# Side chains at the interface of a minibinder and protein SprT-like

The target, protein SprT-like or possibly one domain of it: MDEQQLQQLTEQLSLTYFKKPFRHRAYFNSRLKTTGGRYLLNSHNIELNKKYLTEHGQKELEGIIKHELCHYHLHLEGKGYKHRDKDFRTLLKEVGAPRFCTPLEKEKKPQRKVRTYKCEACGQTFLRKRKMDTSRYVCGKCGGKIKEIIKKG

The starting design, a 70-residue minibinder: QEEPLEYLMVSREEALRIFDRALDMLEAGYSYRAISRFVYRRSSYTYDDLAREMGFRSFREYWERVKRRQ

Structure prediction before any mutation:
């Protein structure tokens, strides 16, 4: 997929799912690392990370584009365009766009040790790179005691 | 406090890593303002929105409740 094909796909998705034209630019930015895409407030352009197309296919890329188009259309219309805004959350669901992109392979299988903590009462888990002081912290959801889960070998 | 010029889409795993780093920053004595800027710039989520994604009500409420020990 080249830049012209990306532009055409973005324009097609905008008309199909939003019933509104996309009037700015969509392009790949190879400097995006673990970001699937971004919406630029000043230019109104959309940047996509080609790695998500390469690793996860066109349906993933389309989801990312629809997510960014939610920001785009709401921002230009003077509506709530931030992730927390009701307008954004509602539109995202209407067009079937995800809140988060699918992690890249390098994210799913980190080589570094991570620590797992679990609430003994409700079973909620937390991943931390650094040791948590469990004598001072409790589960924020239920107030239960938190314990580190130590994996064997 | 400066608003970001962009809105990012990250993976849930990256969001969790950013949230974990925000907790480390708080333990290290960074201000809520500095933590807020770091989280928002890296994810386009507030630290309260990230806390909510983690199953908590808010970042400050989680931290204060946990730190004070009930």
């Amino acid at each position: 997929m080249d830049e012209q094909q990306l532009q055409q796909l973005t324009e097609q998705l905008s008309l199909t799912y939003f019933k509104k034209p996309f009037r700015h630019r969509a392009y790949f930015n190879s400097r995006l690392k673990t970001t699937g895409g971004r919406y630029l407030l000043n230019s109104h352009n959309i940047e996509l990370n080609k790695k998500y197309l390469t690793e996860h296919g066109q349906k993933e890329l389309e989801g990312i584009i629809k997510h960014e188009l939610c920001h785009y259309h709401l921002h230009l219309e003077g509506k709530g365009y931030k992730h927390r805004d009701k307008d954004f959350r509602t539109l995202l669901k209407e067009v079937g766009a995800p809140r988060f992109c699918t992690p890249l392979e390098k994210e799913k299988k980190p080589q570094r040790k991570v620590r797992t903590y679990k609430c003994e009462a409700c079973g909620q888990t937390f991943l931390r790179k650094r040791k948590m002081d469990t004598s001072r912290y409790v589960c924020g959801k239920c107030g239960g005691k938190i314990k580190e889960i130590i994996k064997k070998g | 406090q400066e608003e970001p010029l962009e809105y990012l889409m990250v993976s849930r795993e990256e969001a969790l890593r950013i949230f974990d780093r925000a907790l480390d920053m708080l333990e290290a004595g960074y201000s809520y303002r500095a933590i807020s800027r770091f989280v928002y710039r890296r994810s386009s989520y507030t630290y309260d929105d990230l806390a909510r994604e983690m199953g908590f009500r808010s970042f400050r409420e989680y931290w204060e409740r946990v730190k004070r020990r009930q």

The site combined a target strand, Gly36 to Leu40, with helical residues including Ile64, His67 and His71, and loops at Tyr81 to Arg84 and Pro98 to Pro103. The binder paired a short strand of its own, Glu6 to Met9, with the target strand, while its helices and loops reached over the surrounding surface.

All structures and binding outcomes here were predicted by computer, and none was measured. Each variant was built on the reference, meaning the best design up to that point.

## 1. V10Y + E53D

The predicted effect of V10Y + E53D on affinity was detrimental. In the reference, binder Val10 and Glu53 both lay against target Phe100, and Glu53 formed a salt bridge with target Arg99. The variant could not be placed reliably on the target. A bulky tyrosine may have crowded the loop, or the shorter aspartate may have fallen short of its partners.

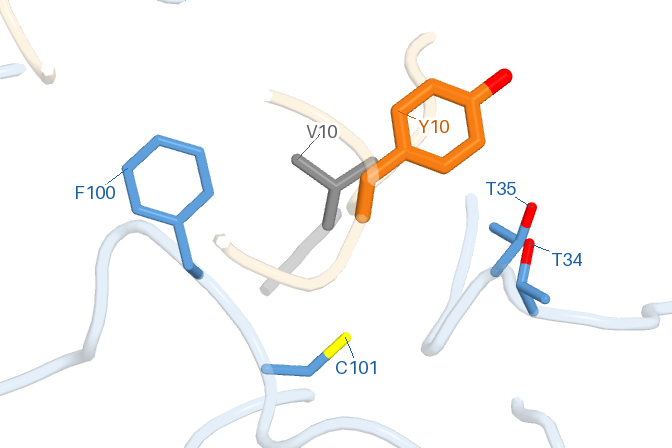
V10Y near target Thr34, Thr35, Phe100 and Cys101, with the old side chain in gray, the new one in orange and the target's residues in blue. Here and below, any dashes link polar atoms that lie close in one sampled model; the text follows the consensus of the predictions, so the two can differ.

## 2. M9F + R69Q

The binder bearing M9F + R69Q was predicted to engage the target less tightly than the reference did. Binder Met9 had nestled among target Ile64, His67, Pro98, Phe100 and Cys101, while binder Arg69, in the last helix, hydrogen-bonded to the backbone of target Ser135. No dependable pose emerged. A rigid ring might fit poorly where methionine can bend, though either mutation could have been responsible.

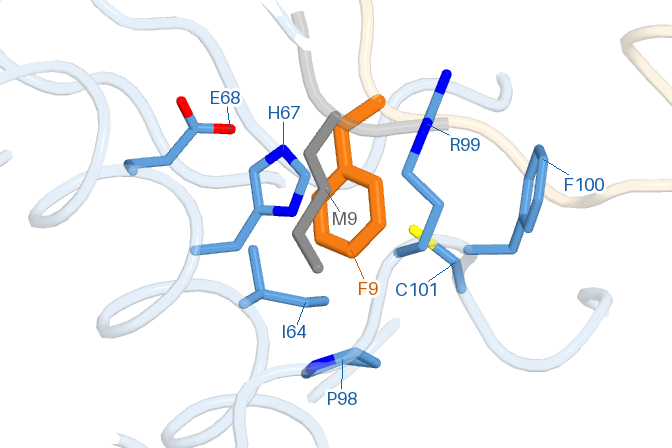
M9F among target Ile64, His67, Pro98, Phe100 and Cys101.

## 3. S11A + R69E

According to the model, S11A + R69E likely diminished binding greatly. Binder Ser11, in the loop after the strand, had touched target Cys101 and Pro103 and hydrogen-bonded to target Glu107. Alanine lacks the hydroxyl for that bond, and R69E reversed a charge near target Ser135. With the bound arrangement uncertain, both remained plausible causes.

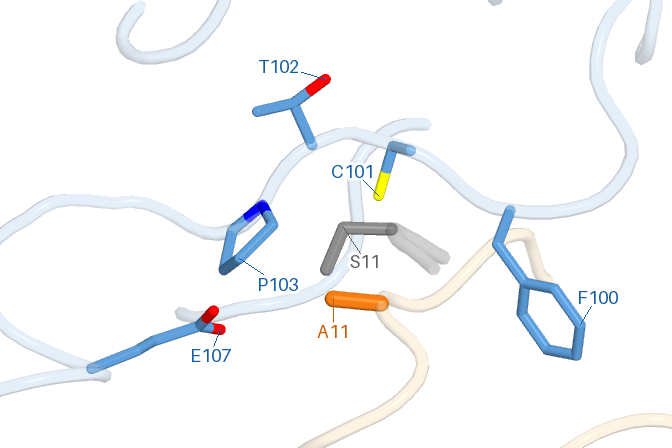
S11A beside target Cys101, Pro103 and Glu107.

## 4. Y7N + S11H

In the Y7N + S11H variant, the modelled interaction was severely weakened. Tyr7, on the binder's strand, had spread its ring against target Leu41, His71, Tyr81 and Lys82. A small, polar asparagine probably could not cover that surface, and histidine may have been too large to replace binder Ser11. There was no trustworthy pose in which to check either idea.

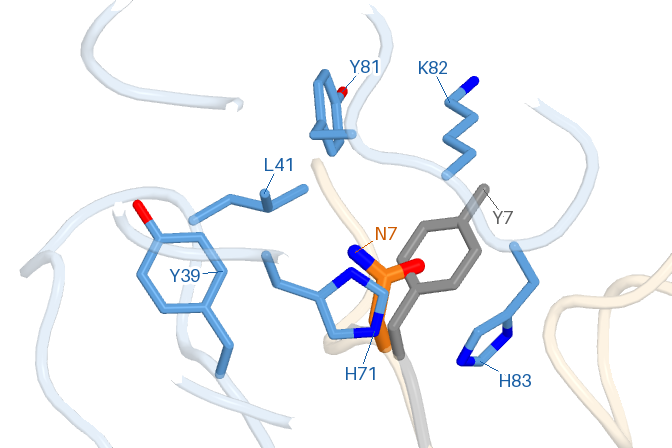
Y7N with target Tyr39, Leu41, His71, Tyr81 and Lys82.

## 5. M9E + V10L

The computed effect of M9E + V10L on affinity was strongly detrimental. The new contacts were unresolved, but glutamate at binder position 9 would bring a charge into the largely nonpolar pocket that methionine had filled, and stripping water from a carboxylate is costly. V10L, next to target Phe100, was chemically milder, although this variant could not separate the two.

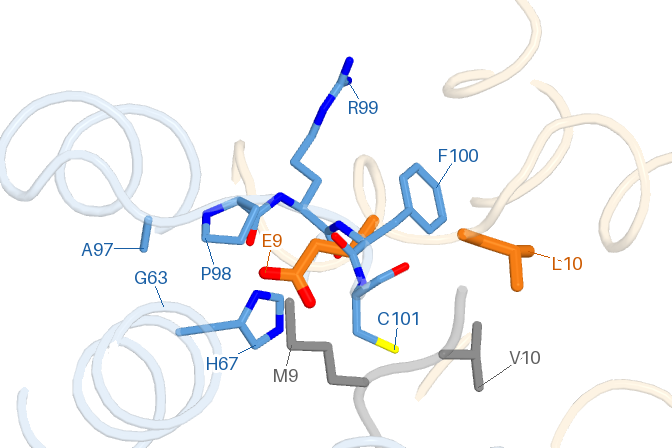
M9E + V10L laid onto the reference pose, near target His67, Pro98, Phe100 and Cys101.

## 6. M9S + E27F

With M9S + E27F, the binder was expected to hold the target far less tightly than the reference did. Serine would leave most of the space around binder Met9 empty. Binder Glu27, in the first helix, had rested on target Tyr137 and made a hydrogen bond to it that a phenylalanine side chain cannot supply. Either loss may have mattered, and the complex was too uncertain to tell.

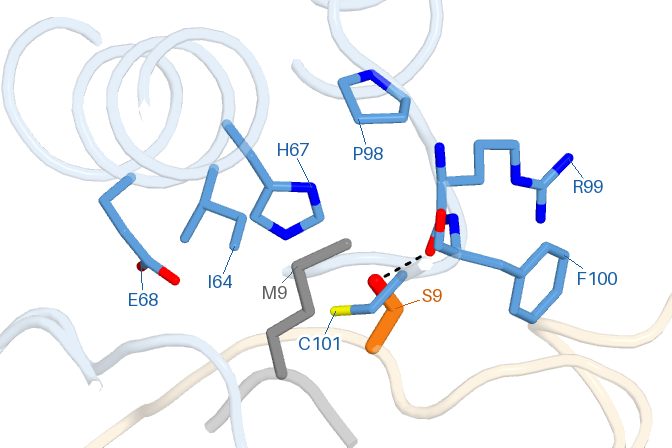
M9S surrounded by target Ile64, His67, Pro98 and Phe100.

## 7. L8S + F56K

By the model's account, L8S + F56K likely had little or no effect on binding. Binder Leu8 had leaned on target Thr35 and Arg38, which serine only grazed. Binder Phe56 had merely brushed target Gln124 and Phe126, and lysine found no lasting partner.

Elsewhere, binder Glu6 gained contact with target Leu40, and binder Arg69 lost its hydrogen bond to target Ser135. Neither that bond nor a large side chain at position 8 seemed essential. The starting design remained the reference.

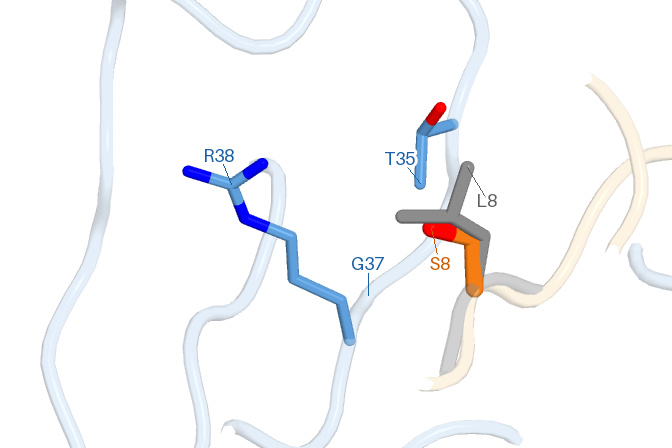
L8S opposite target Thr35, Gly37 and Arg38.

## 8. E3T + S11A

In the E3T + S11A variant, the predicted interaction was greatly weakened, and the pose was poorly defined. Threonine could not reproduce the salt bridge from binder Glu3 to target Lys82, and alanine again removed the hydroxyl that had bonded to target Glu107. S11A had now accompanied large losses with different partners, which cast suspicion on it without isolating it.

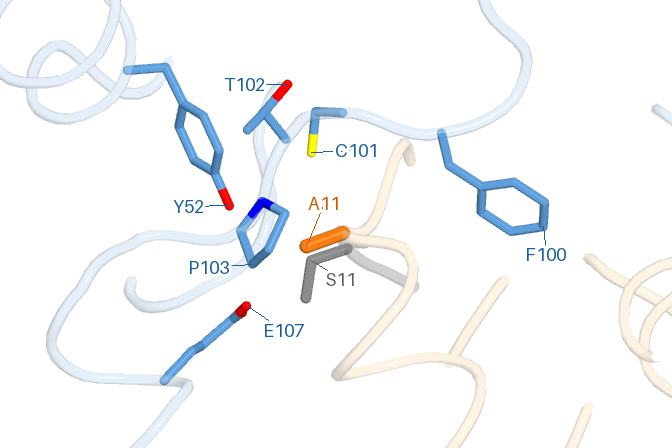
S11A with target Tyr52, Cys101, Pro103 and Glu107.

## 9. M9Y + E27M

The expected effect of M9Y + E27M on affinity was unfavorable. Like phenylalanine, tyrosine may have been the wrong shape for the pocket around binder Met9, while E27M gave up the carboxylate that had bonded to target Tyr137. No reliable structure resulted. Both variants with a ring at position 9 had suffered less than those with glutamate or serine, hinting that nonpolar bulk was a partial substitute, though the accompanying mutations differed.

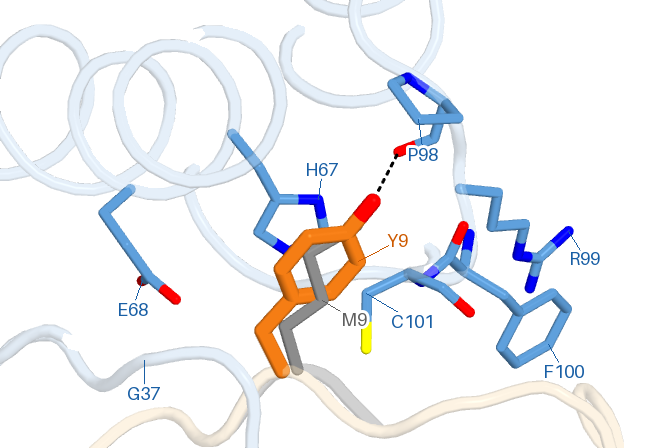
M9Y near target Gly37, His67, Glu68, Pro98 and Phe100.

## 10. L8V + V10L

The binder bearing L8V + V10L was predicted to engage the target more tightly than the reference did. Binder Val8 kept the contacts with target Thr35 and Arg38. Binder Leu10 kept both the packing against target Phe100 and the backbone hydrogen bond to target Cys101.

The differences lay around them. Binder Arg12 gained a backbone hydrogen bond with target Cys101 and took over contact with target Pro103 from binder Ser11. Binder Glu6 reached target Leu40, while binder Glu53 lost its salt bridge to target Arg99. Valine's preference for strands may have helped, or leucine may have seated the loop better. The result also pointed to M9E as the likelier problem in variant 5. Both mutations were carried forward into a new reference.

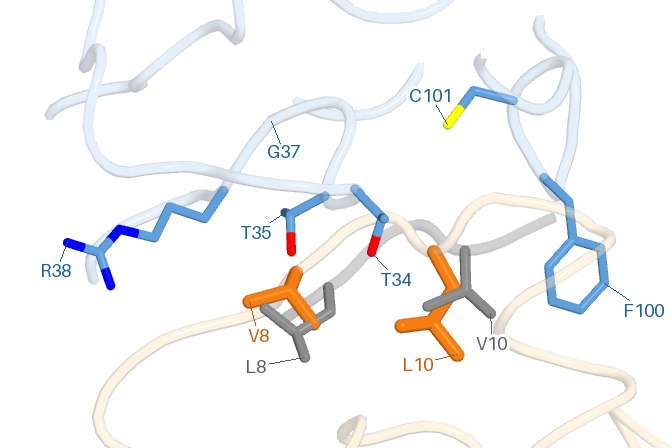
L8V + V10L alongside target Thr35, Arg38, Phe100 and Cys101.

## 11. V8L + L10A

From what the model showed, V8L + L10A likely reduced binding sharply, and it left no convincing pose. Binder position 8 had simply returned to the leucine of the starting design, so alanine at position 10 was the stronger suspect. A lone methyl group may have been too little to support that loop beside target Phe100 and Cys101.

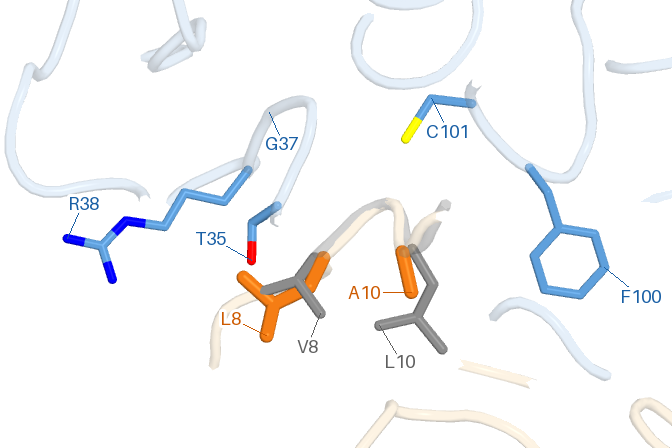
V8L + L10A alongside target Thr35, Arg38, Phe100 and Cys101.

## 12. D24N + S44P

In the D24N + S44P variant, the computed interaction was much weaker. Binder Asp24 had formed salt bridges with target Arg128 and Arg130, which neutral asparagine cannot do. The backbone of binder Ser44 had hydrogen-bonded to target His83, and proline, which restricts the backbone and lacks an amide hydrogen, could have disturbed that loop. The variant's placement was too doubtful to distinguish these explanations.

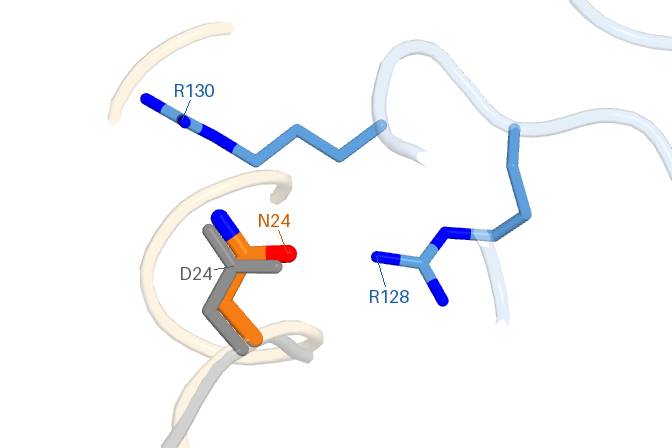
D24N laid onto the reference pose, beside target Arg128 and Arg130.

## 13. T46G + E61A

The predicted effect of T46G + E61A on affinity was strongly beneficial. Binder Thr46, in a loop, had lain against target Arg84, whereas glycine made no persistent contact. Binder position 61, in the last helix, had no steady target partner before or after.

The pose shifted, however. Binder Ser11 regained target Pro103, binder Glu14 hydrogen-bonded to target Thr34, and binder Arg17 settled against target Glu107. In exchange, binder Leu10 left target Phe100, and binder Arg12 lost its contacts with target Cys101 and Pro103. These trades did not readily explain so large a gain. Glycine may have let the loop adopt a better conformation, or alanine may have stabilized its helix. This variant became the reference.

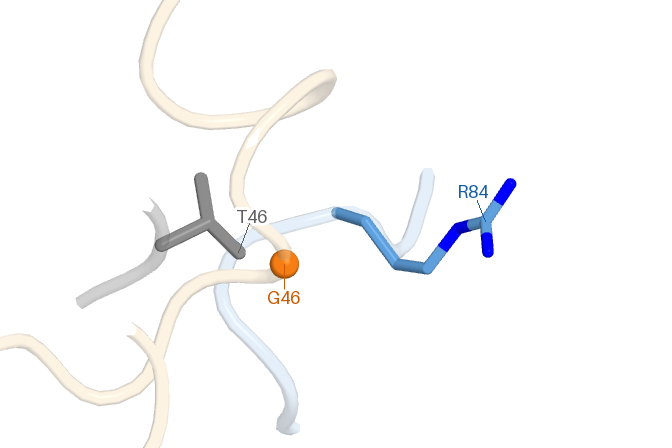
T46G next to target Arg84.

## 14. E6I + R12Y

The binder carrying E6I + R12Y was modelled as gripping the target far less tightly than the reference did. Binder Ile6 still lay against target Arg38 and Leu40, but the salt bridge that glutamate had made with Arg38 was gone. Binder Tyr12 touched target Phe100, as arginine had, while binder Tyr45 and Met54 lost their packing against target Arg99 and Phe100, respectively. The missing charge pair was one plausible cause, and disturbance around Phe100 by the new ring was another.

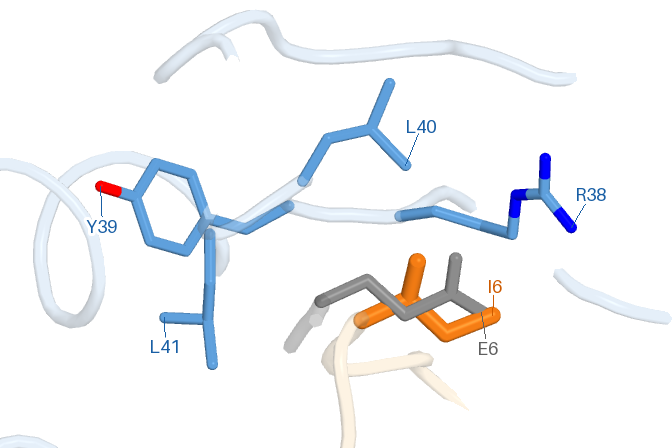
E6I across from target Arg38, Tyr39, Leu40 and Leu41.

## 15. M9H + R68S

According to the model, M9H + R68S likely diminished binding by a wide margin, with no well-defined complex. Binder Arg68 had made no stable contact with the target, so the loss more probably came from replacing binder Met9. Histidine is both rigid and polar, presumably a poor match for a pocket that had held a flexible, nonpolar chain.

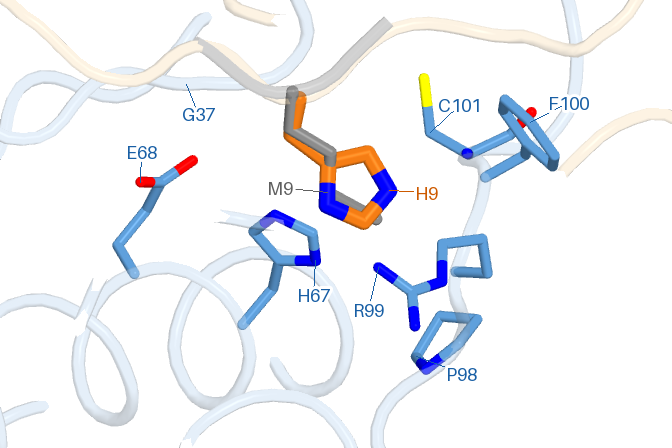
M9H among target His67, Glu68, Pro98, Phe100 and Cys101.

## 16. E3W + V8T

In the E3W + V8T variant, the predicted interaction was weakened. In this reference, binder Glu3 had touched target Leu41 and hydrogen-bonded to target Tyr81, and tryptophan kept neither contact. Binder Thr8, close to valine in shape, stayed against target Thr35 and Arg38. The contacts therefore implicated position 3, though added polarity at position 8 could have contributed. Neither mutation was kept.

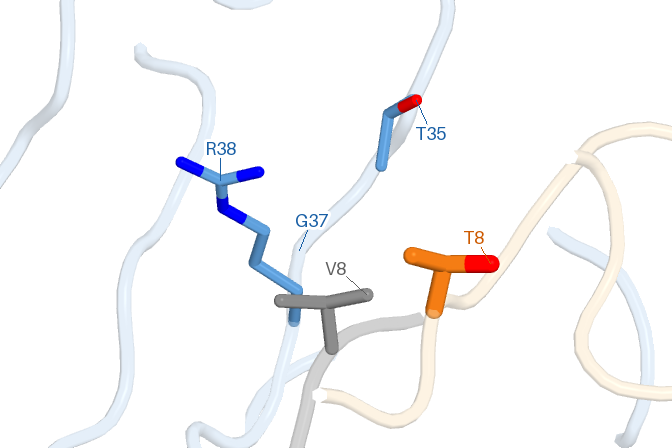
V8T facing target Thr35, Gly37 and Arg38.

## The final design and what the target wants

The best design was variant 13, which carried L8V + V10L + T46G + E61A. It had a confidently modelled interface and was predicted to bind far better than the starting design.

Its sequence: QEEPLEYVMLSREEALRIFDRALDMLEAGYSYRAISRFVYRRSSYGYDDLAREMGFRSFRAYWERVKRRQ

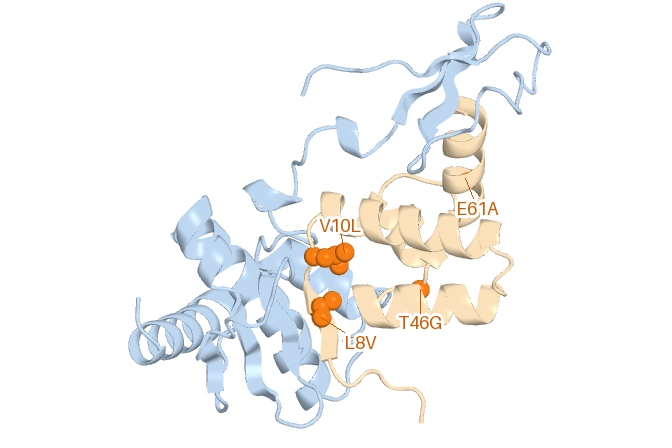
The whole final complex, with the target in pale blue, the binder in pale orange and the side chains that differ from the start as orange spheres.

Because mutations came in pairs, the preferences at single positions remained inferences. The predictions favored a binder strand paired with the target backbone from Gly36 to Leu41. Along it, they favored an acidic residue at position 6 facing target Arg38, a broad aromatic at 7 against target His71 and Tyr81, and a flexible, nonpolar methionine at 9 in the pocket by target His67 and Phe100. Position 8 was more forgiving, with valine there and leucine at 10 the best combination tried.

Beyond the strand, they favored a small hydroxyl side chain at binder position 11 for target Glu107, glutamate at 3, and glycine at 46 together with alanine at 61. In the final model, binder Arg12, Leu50, Glu53 and Met54 gathered around target Phe100, and binder Ser44 and Tyr45 met target His83. Binder Asp49 and Glu53 supplied negative charge for target Arg84, Arg89 and Arg99.

The predictions disfavored variants that put a ring, a charge or a small polar residue at binder position 9, alanine or tyrosine at 10, or alanine or histidine at 11. They also argued against shrinking Tyr7, pairing D24N with a proline at 44, and trading the charges at 6 and 12 for hydrophobic bulk.